# Nanobody variants against a bacterial endonuclease

A tryptophan marked the site on this bacterial endonuclease, lying between a lysine- and arginine-rich helical surface and an aromatic strand. All structures and outcomes below came from computation, so they are likely but untested predictions.

Target sequence: MYLYIVQSQKDFSFYIGTTERLMERLKEHNKGLSTFTRTKRPWILVYCEWYRSKTDCLKRERQLKKHKMGWRKIKERIKNSIMRG

Starting nanobody sequence: QVQLQESGGGLVQPGGSLRLSCAASGSSFSIYDVGWYRQAPGKQREQVATIYSNGNTDYADSVKGRFTISRDNAKNTVYLQMNSLKPEDTAVYYCNADPGPRGGFAYDSWGQGTQVTVSS

Residues are numbered sequentially along each chain, without an antibody numbering scheme. In the starting model, the binder's CDR3 loop ran along target strand residues S13 to I16 and against the tryptophan, W71. CDR1 and CDR2 faced target K68, M69 and R72. Every swap was made in the binder, and each variant was built from and compared with the running best, initially the starting design.

## D33→W + S53→D + N96→Y

With D33→W + S53→D + N96→Y, predicted binding was weaker. D33, in CDR1, had formed salt bridges with target K68 and R72, while S53 in CDR2 grazed K68 and N96 in CDR3 grazed R72. The variant could not be placed reliably, and the three effects could not be separated.

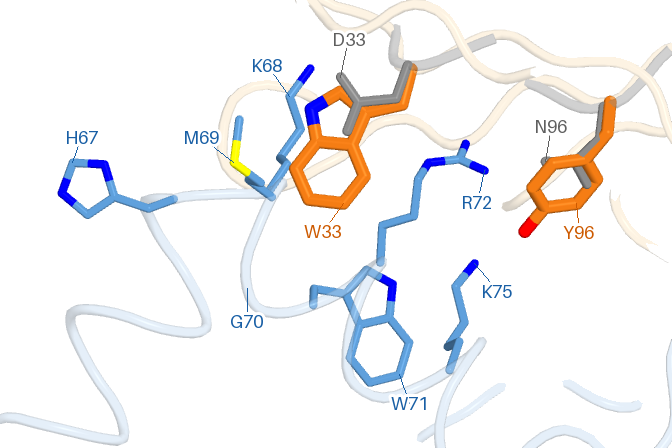
D33→W and N96→Y overlaid on the earlier pose near target K68, W71 and R72, with old side chains gray, new ones orange and target residues blue. Throughout, dashed lines are the polar contacts of just the one model drawn; the description keeps to bonds found in a majority of the models.

## D33→W

D33→W alone ranked far lower. Tryptophan is bulky and uncharged, so it could not reproduce the aspartate's salt bridges with target K68 and R72. No dependable pose emerged, and the lost charge pairing was a likely contributor.

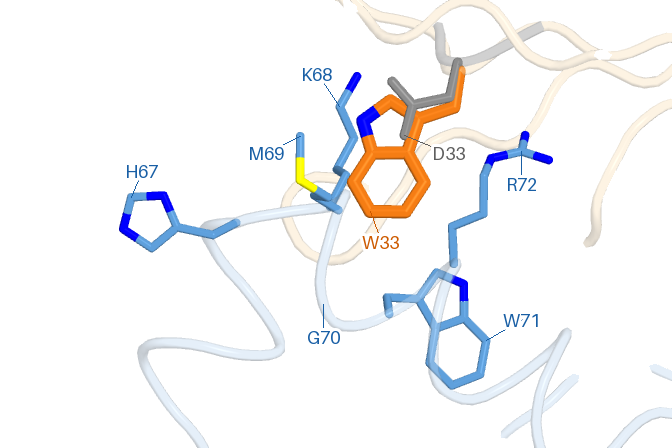
D33→W overlaid on the earlier pose, with target K68, M69, W71 and R72.

## Y52→S

Y52→S reduced predicted binding. The CDR2 tyrosine had rested against target M69 and R72, whose long side chains suit an aromatic ring. Serine probably left that surface uncovered, although the modelled complex was too uncertain to show it.

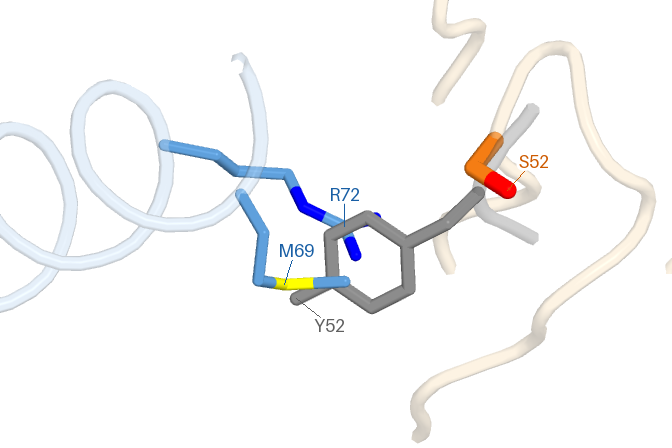
Y52→S beside target M69 and R72.

## A106→N

The A106→N variant was expected to be a much weaker binder. A106, in CDR3, had made a backbone hydrogen bond with target F14 and lain against W71. The new pose was unresolved, but a polar amide between these aromatic residues would plausibly shed water without finding hydrogen-bond partners.

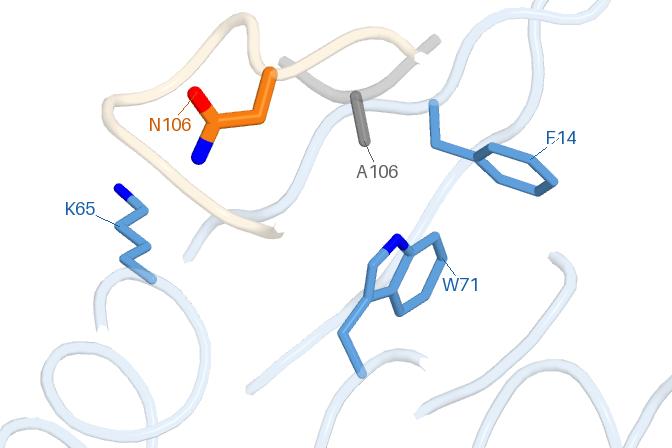
A106→N with target F14, K65 and W71.

## G100→A

For G100→A, predicted binding was weaker. This CDR3 glycine had only brushed target K68 and W71, so its contacts did not explain the result. The variant's placement was uncertain, and the loop may have needed glycine's backbone freedom.

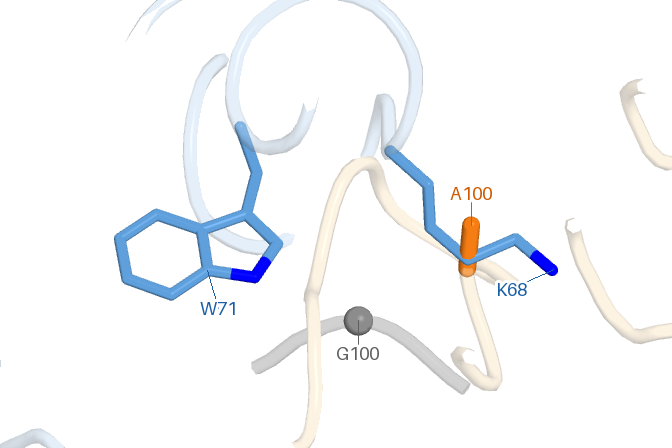
G100→A overlaid on the earlier pose near target K68 and W71.

## N54→M

N54→M ranked lower. N54, in CDR2, had no persistent contact with the target, and the variant had no reliable pose, leaving the cause unclear. All variants so far were discarded, and the starting design remained the running best.

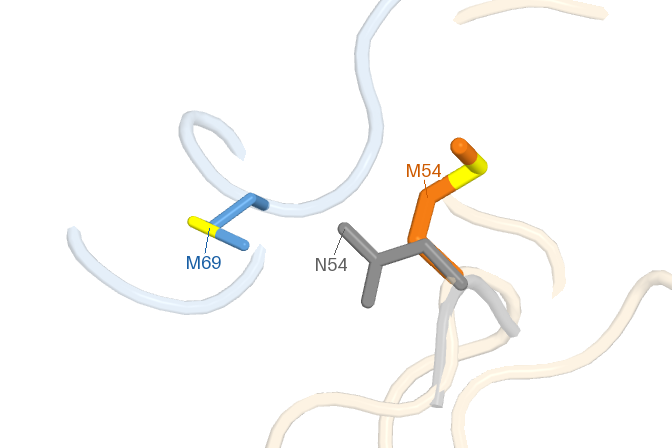
N54→M overlaid on the earlier pose near target M69.

## Y107→L

Y107→L improved predicted binding and became the running best. The CDR3 tyrosine had lain against target S13, whereas leucine only skimmed S13 and K40.

Elsewhere, binder framework residue Y37 met target R84, and binder R45 hydrogen-bonded to the R84 backbone and contacted G85. Binder D33 lost its backbone hydrogen bond to R72, T50 lost contact with R72, and Y52 left M69. The smaller side chain may have let the nanobody settle toward the target's C-terminal tail.

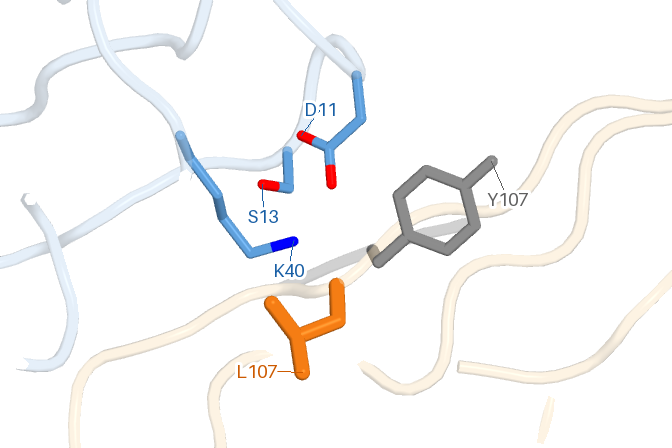
Y107→L with target D11, S13 and K40.

## D33→F + G100→H + G104→L

Predicted binding was reduced by D33→F + G100→H + G104→L. In the running best, D33 formed a salt bridge with target R72, G100 grazed W71, and G104 paired with I16 backbone to backbone. The swaps removed a charge and added bulk at two CDR3 glycines. Any of them could have caused the loss of a well-defined pose.

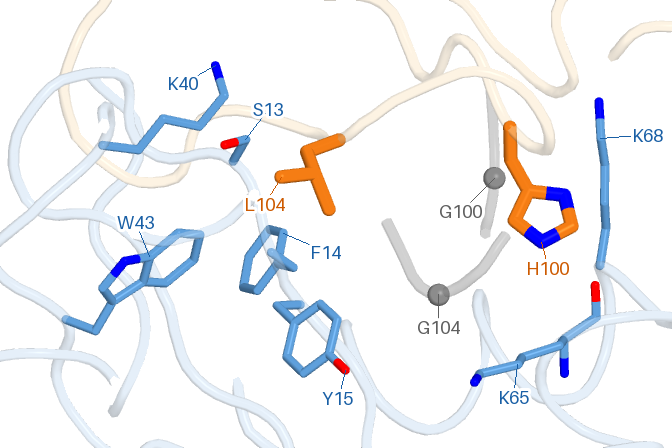
G104→L and G100→H overlaid on the earlier pose near target F14, Y15, K65 and K68.

## Y52→K

Y52→K made predicted binding much weaker. The tyrosine had still been lying against target R72, and the swap replaced its flat ring with a flexible, positively charged chain. Lost packing and repulsion from the arginine were both plausible, though no trustworthy pose was available to check them.

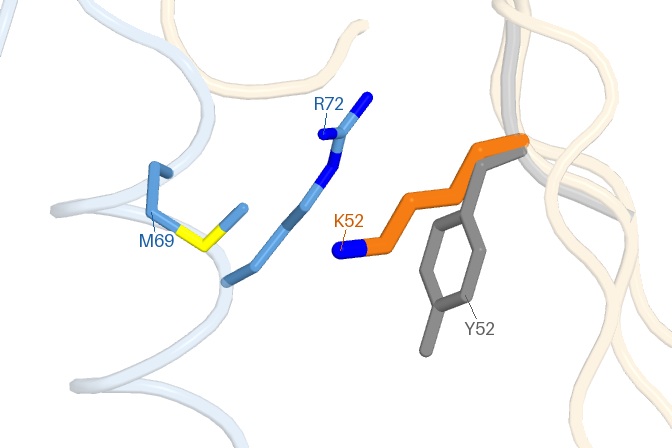
Y52→K overlaid on the earlier pose beside target M69 and R72.

## D33→E

D33→E ranked far lower. Glutamate kept the negative charge that had paired with target R72 but added a methylene group, and the complex became poorly defined. Together with the aromatic swaps, this suggested that the position needed aspartate's short reach as well as its charge.

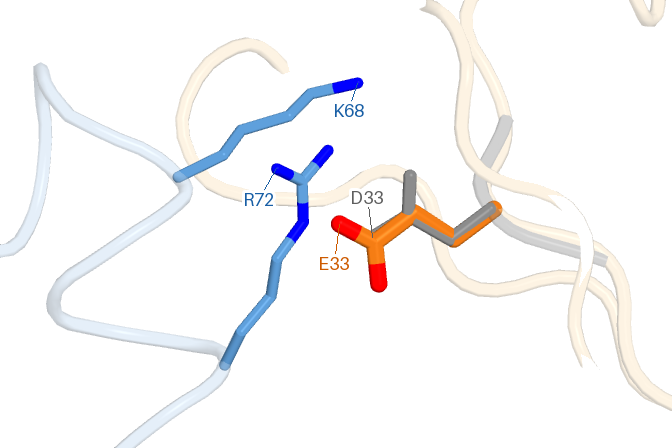
D33→E overlaid on the earlier pose with target K68 and R72.

## P99→L

The P99→L variant was expected to be a weaker binder. This CDR3 proline had made only marginal contact with target K68, and the leucine variant could not be positioned with confidence. The contacts offered no explanation.

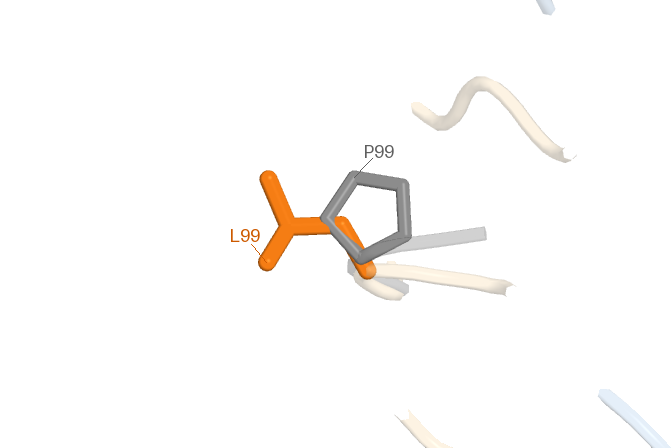
P99→L, with no target residue close enough to be drawn.

## I31→S + D98→N + P101→L

With I31→S + D98→N + P101→L, predicted binding was greatly reduced. The backbone of I31, in CDR1, had hydrogen-bonded to target K68. In CDR3, D98 had made a hydrogen bond to W71 and a salt bridge with K75, while P101 nestled against I16, K65 and W71.

The variant had no settled pose. Neutralizing D98 or replacing the compact proline could have disturbed the fit around W71, but no swap was isolated.

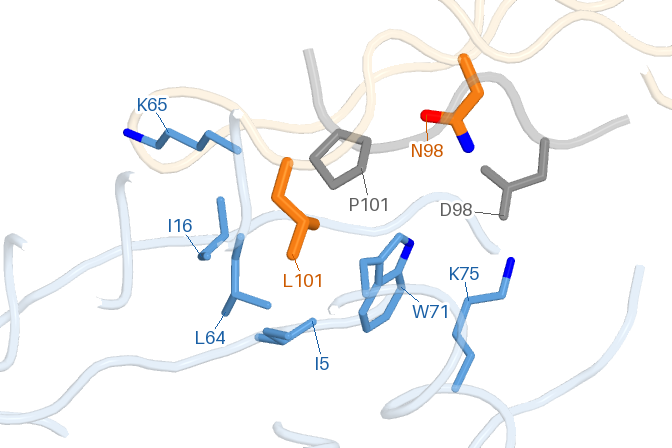
P101→L and D98→N with target I16, K65, W71 and K75.

## G104→E + A106→P + L107→I

G104→E + A106→P + L107→I ranked far lower. G104 and A106 had paired with the backbones of target I16 and F14, while L107 lightly touched S13 and K40. Proline lacks a backbone NH and could have broken this strand pairing. The pose was uncertain, however, and the other swaps may have contributed.

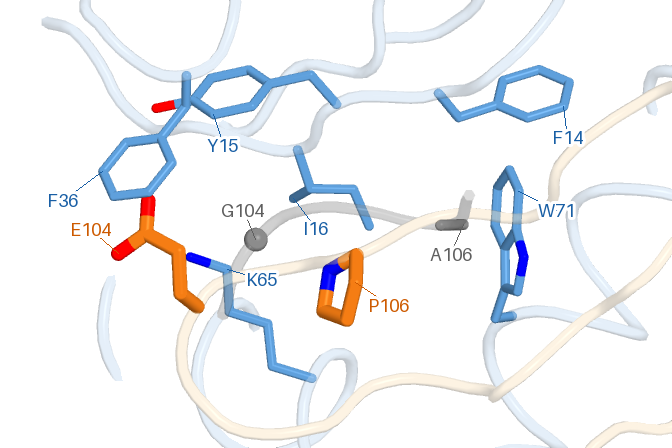
G104→E and A106→P with target F14, Y15, I16 and W71.

## Y52→E

For Y52→E, predicted binding was much weaker. Glutamate might have paired with target R72, against which the tyrosine had rested, but no reliable complex resulted. Small, positive and negative replacements had all ranked lower, pointing to the aromatic ring as the useful feature. The Y107→L design remained the running best.

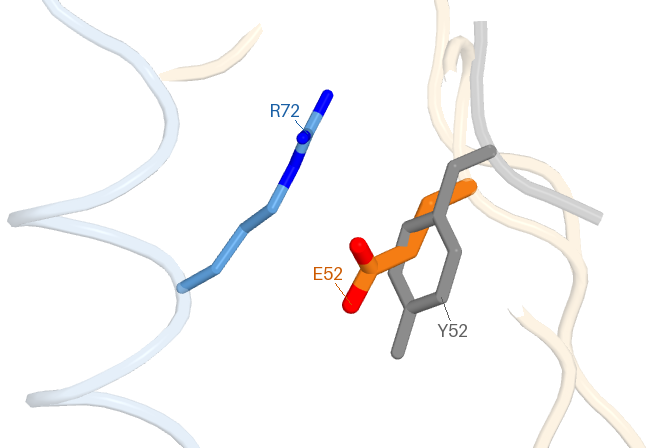
Y52→E beside target R72.

## D108→N

D108→N gave stronger predicted binding and was carried forward. The CDR3 aspartate had contacted target F14 and formed a salt bridge with K75. Asparagine gave up that bridge but kept the F14 contact, hydrogen-bonded to the backbones of F12 and G85, and bonded through its own backbone to S13. Binder P99 also gained a backbone hydrogen bond to K68.

An amide can donate hydrogen bonds, which a carboxylate cannot. A neutral group may also have been easier to bury beside the aromatic strand.

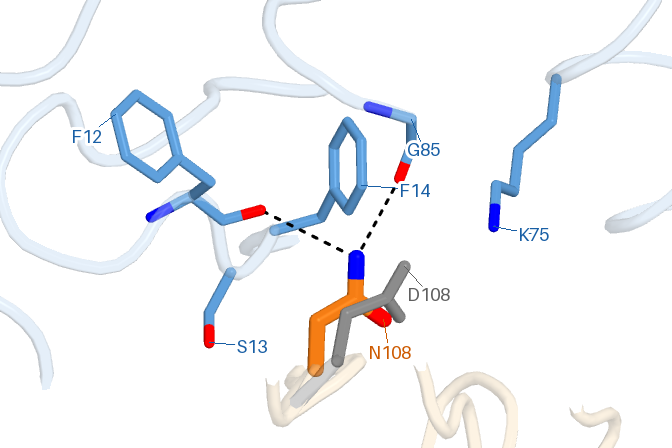
D108→N with target F12, S13, F14, K75 and G85.

## A106→I

A106→I greatly improved predicted binding and became the running best. Isoleucine preserved alanine's backbone hydrogen bond with target F14 and its contacts with F14 and W71, and also reached I16. Binder W110 gained contact with G85, while the backbone bonds from P99 to K68 and from N108 to S13 were lost.

The branched, nonpolar side chain probably filled a hydrophobic hollow that alanine had left partly empty. That reading also fitted the much lower rank of asparagine, which is similar in size but polar.

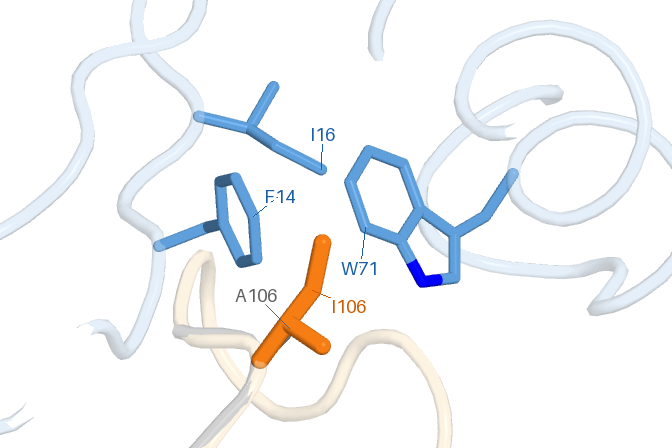
A106→I with target F14, I16 and W71.

## P99→Q + F105→V + N108→V

P99→Q + F105→V + N108→V ranked higher and was kept. Q99 made a backbone hydrogen bond to target K68, which the proline had only grazed. V105 retained phenylalanine's contact with F36 but lost Y15 and T37. N108 had by then been only loosely touching D11 to F14, whereas V108 sat against F12, S13 and F14 and restored the backbone bond to S13.

Binder L107 gained contact with F36, Y37 and R45 made fresh contacts with R84, and W110 left G85. Valine's preference for extended strands may have helped, but no single swap could be credited.

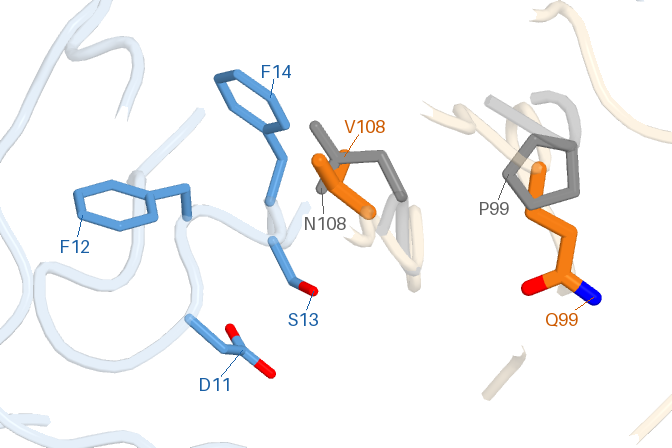
N108→V and P99→Q, with target D11, F12, S13 and F14.

## The final design

This last variant was the overall best, carrying P99→Q + F105→V + A106→I + Y107→L + D108→V relative to the start, all in CDR3. It had a confidently modelled interface and was expected to be a much stronger binder than the starting design.

Final nanobody sequence: QVQLQESGGGLVQPGGSLRLSCAASGSSFSIYDVGWYRQAPGKQREQVATIYSNGNTDYADSVKGRFTISRDNAKNTVYLQMNSLKPEDTAVYYCNADQGPRGGVILVSWGQGTQVTVSS

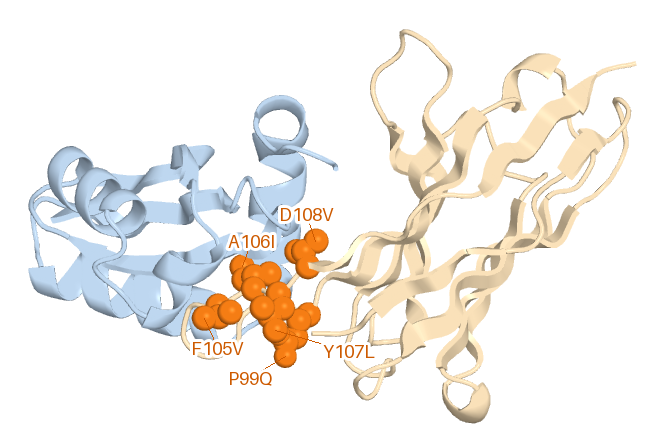
The final complex, with the target pale blue, the binder pale orange and side chains that differ from the start as orange spheres.

## What the predictions favored

The predictions favored a CDR3 that paired with the target strand, through backbone hydrogen bonds from binder G104 to I16, I106 to F14 and V108 to S13. The clearest side-chain preference was for a branched hydrophobic residue at 106, among target F14, I16 and W71. Leucine was preferred to tyrosine at 107, and neutral residues suited 108 despite the lost salt bridge. Binder V105 and L107 covered target F36, while framework residues Y37, R45 and W110 met R84.

On the basic helical surface, the predictions favored keeping the short acid D33 and the aromatic Y52 against target R72. Binder D98 and P101 remained beside W71, with D98 also paired to K75, although these two were only changed as part of a group.

The swaps to avoid were asparagine at 106, a longer acid or an aromatic at 33, and a small or charged residue at 52. Alanine at 100, leucine at 99 and methionine at 54 also ranked lower, for less evident reasons. Proline at 106 and larger residues at 104 appeared only in lower-ranking combinations, so the case against them was weaker.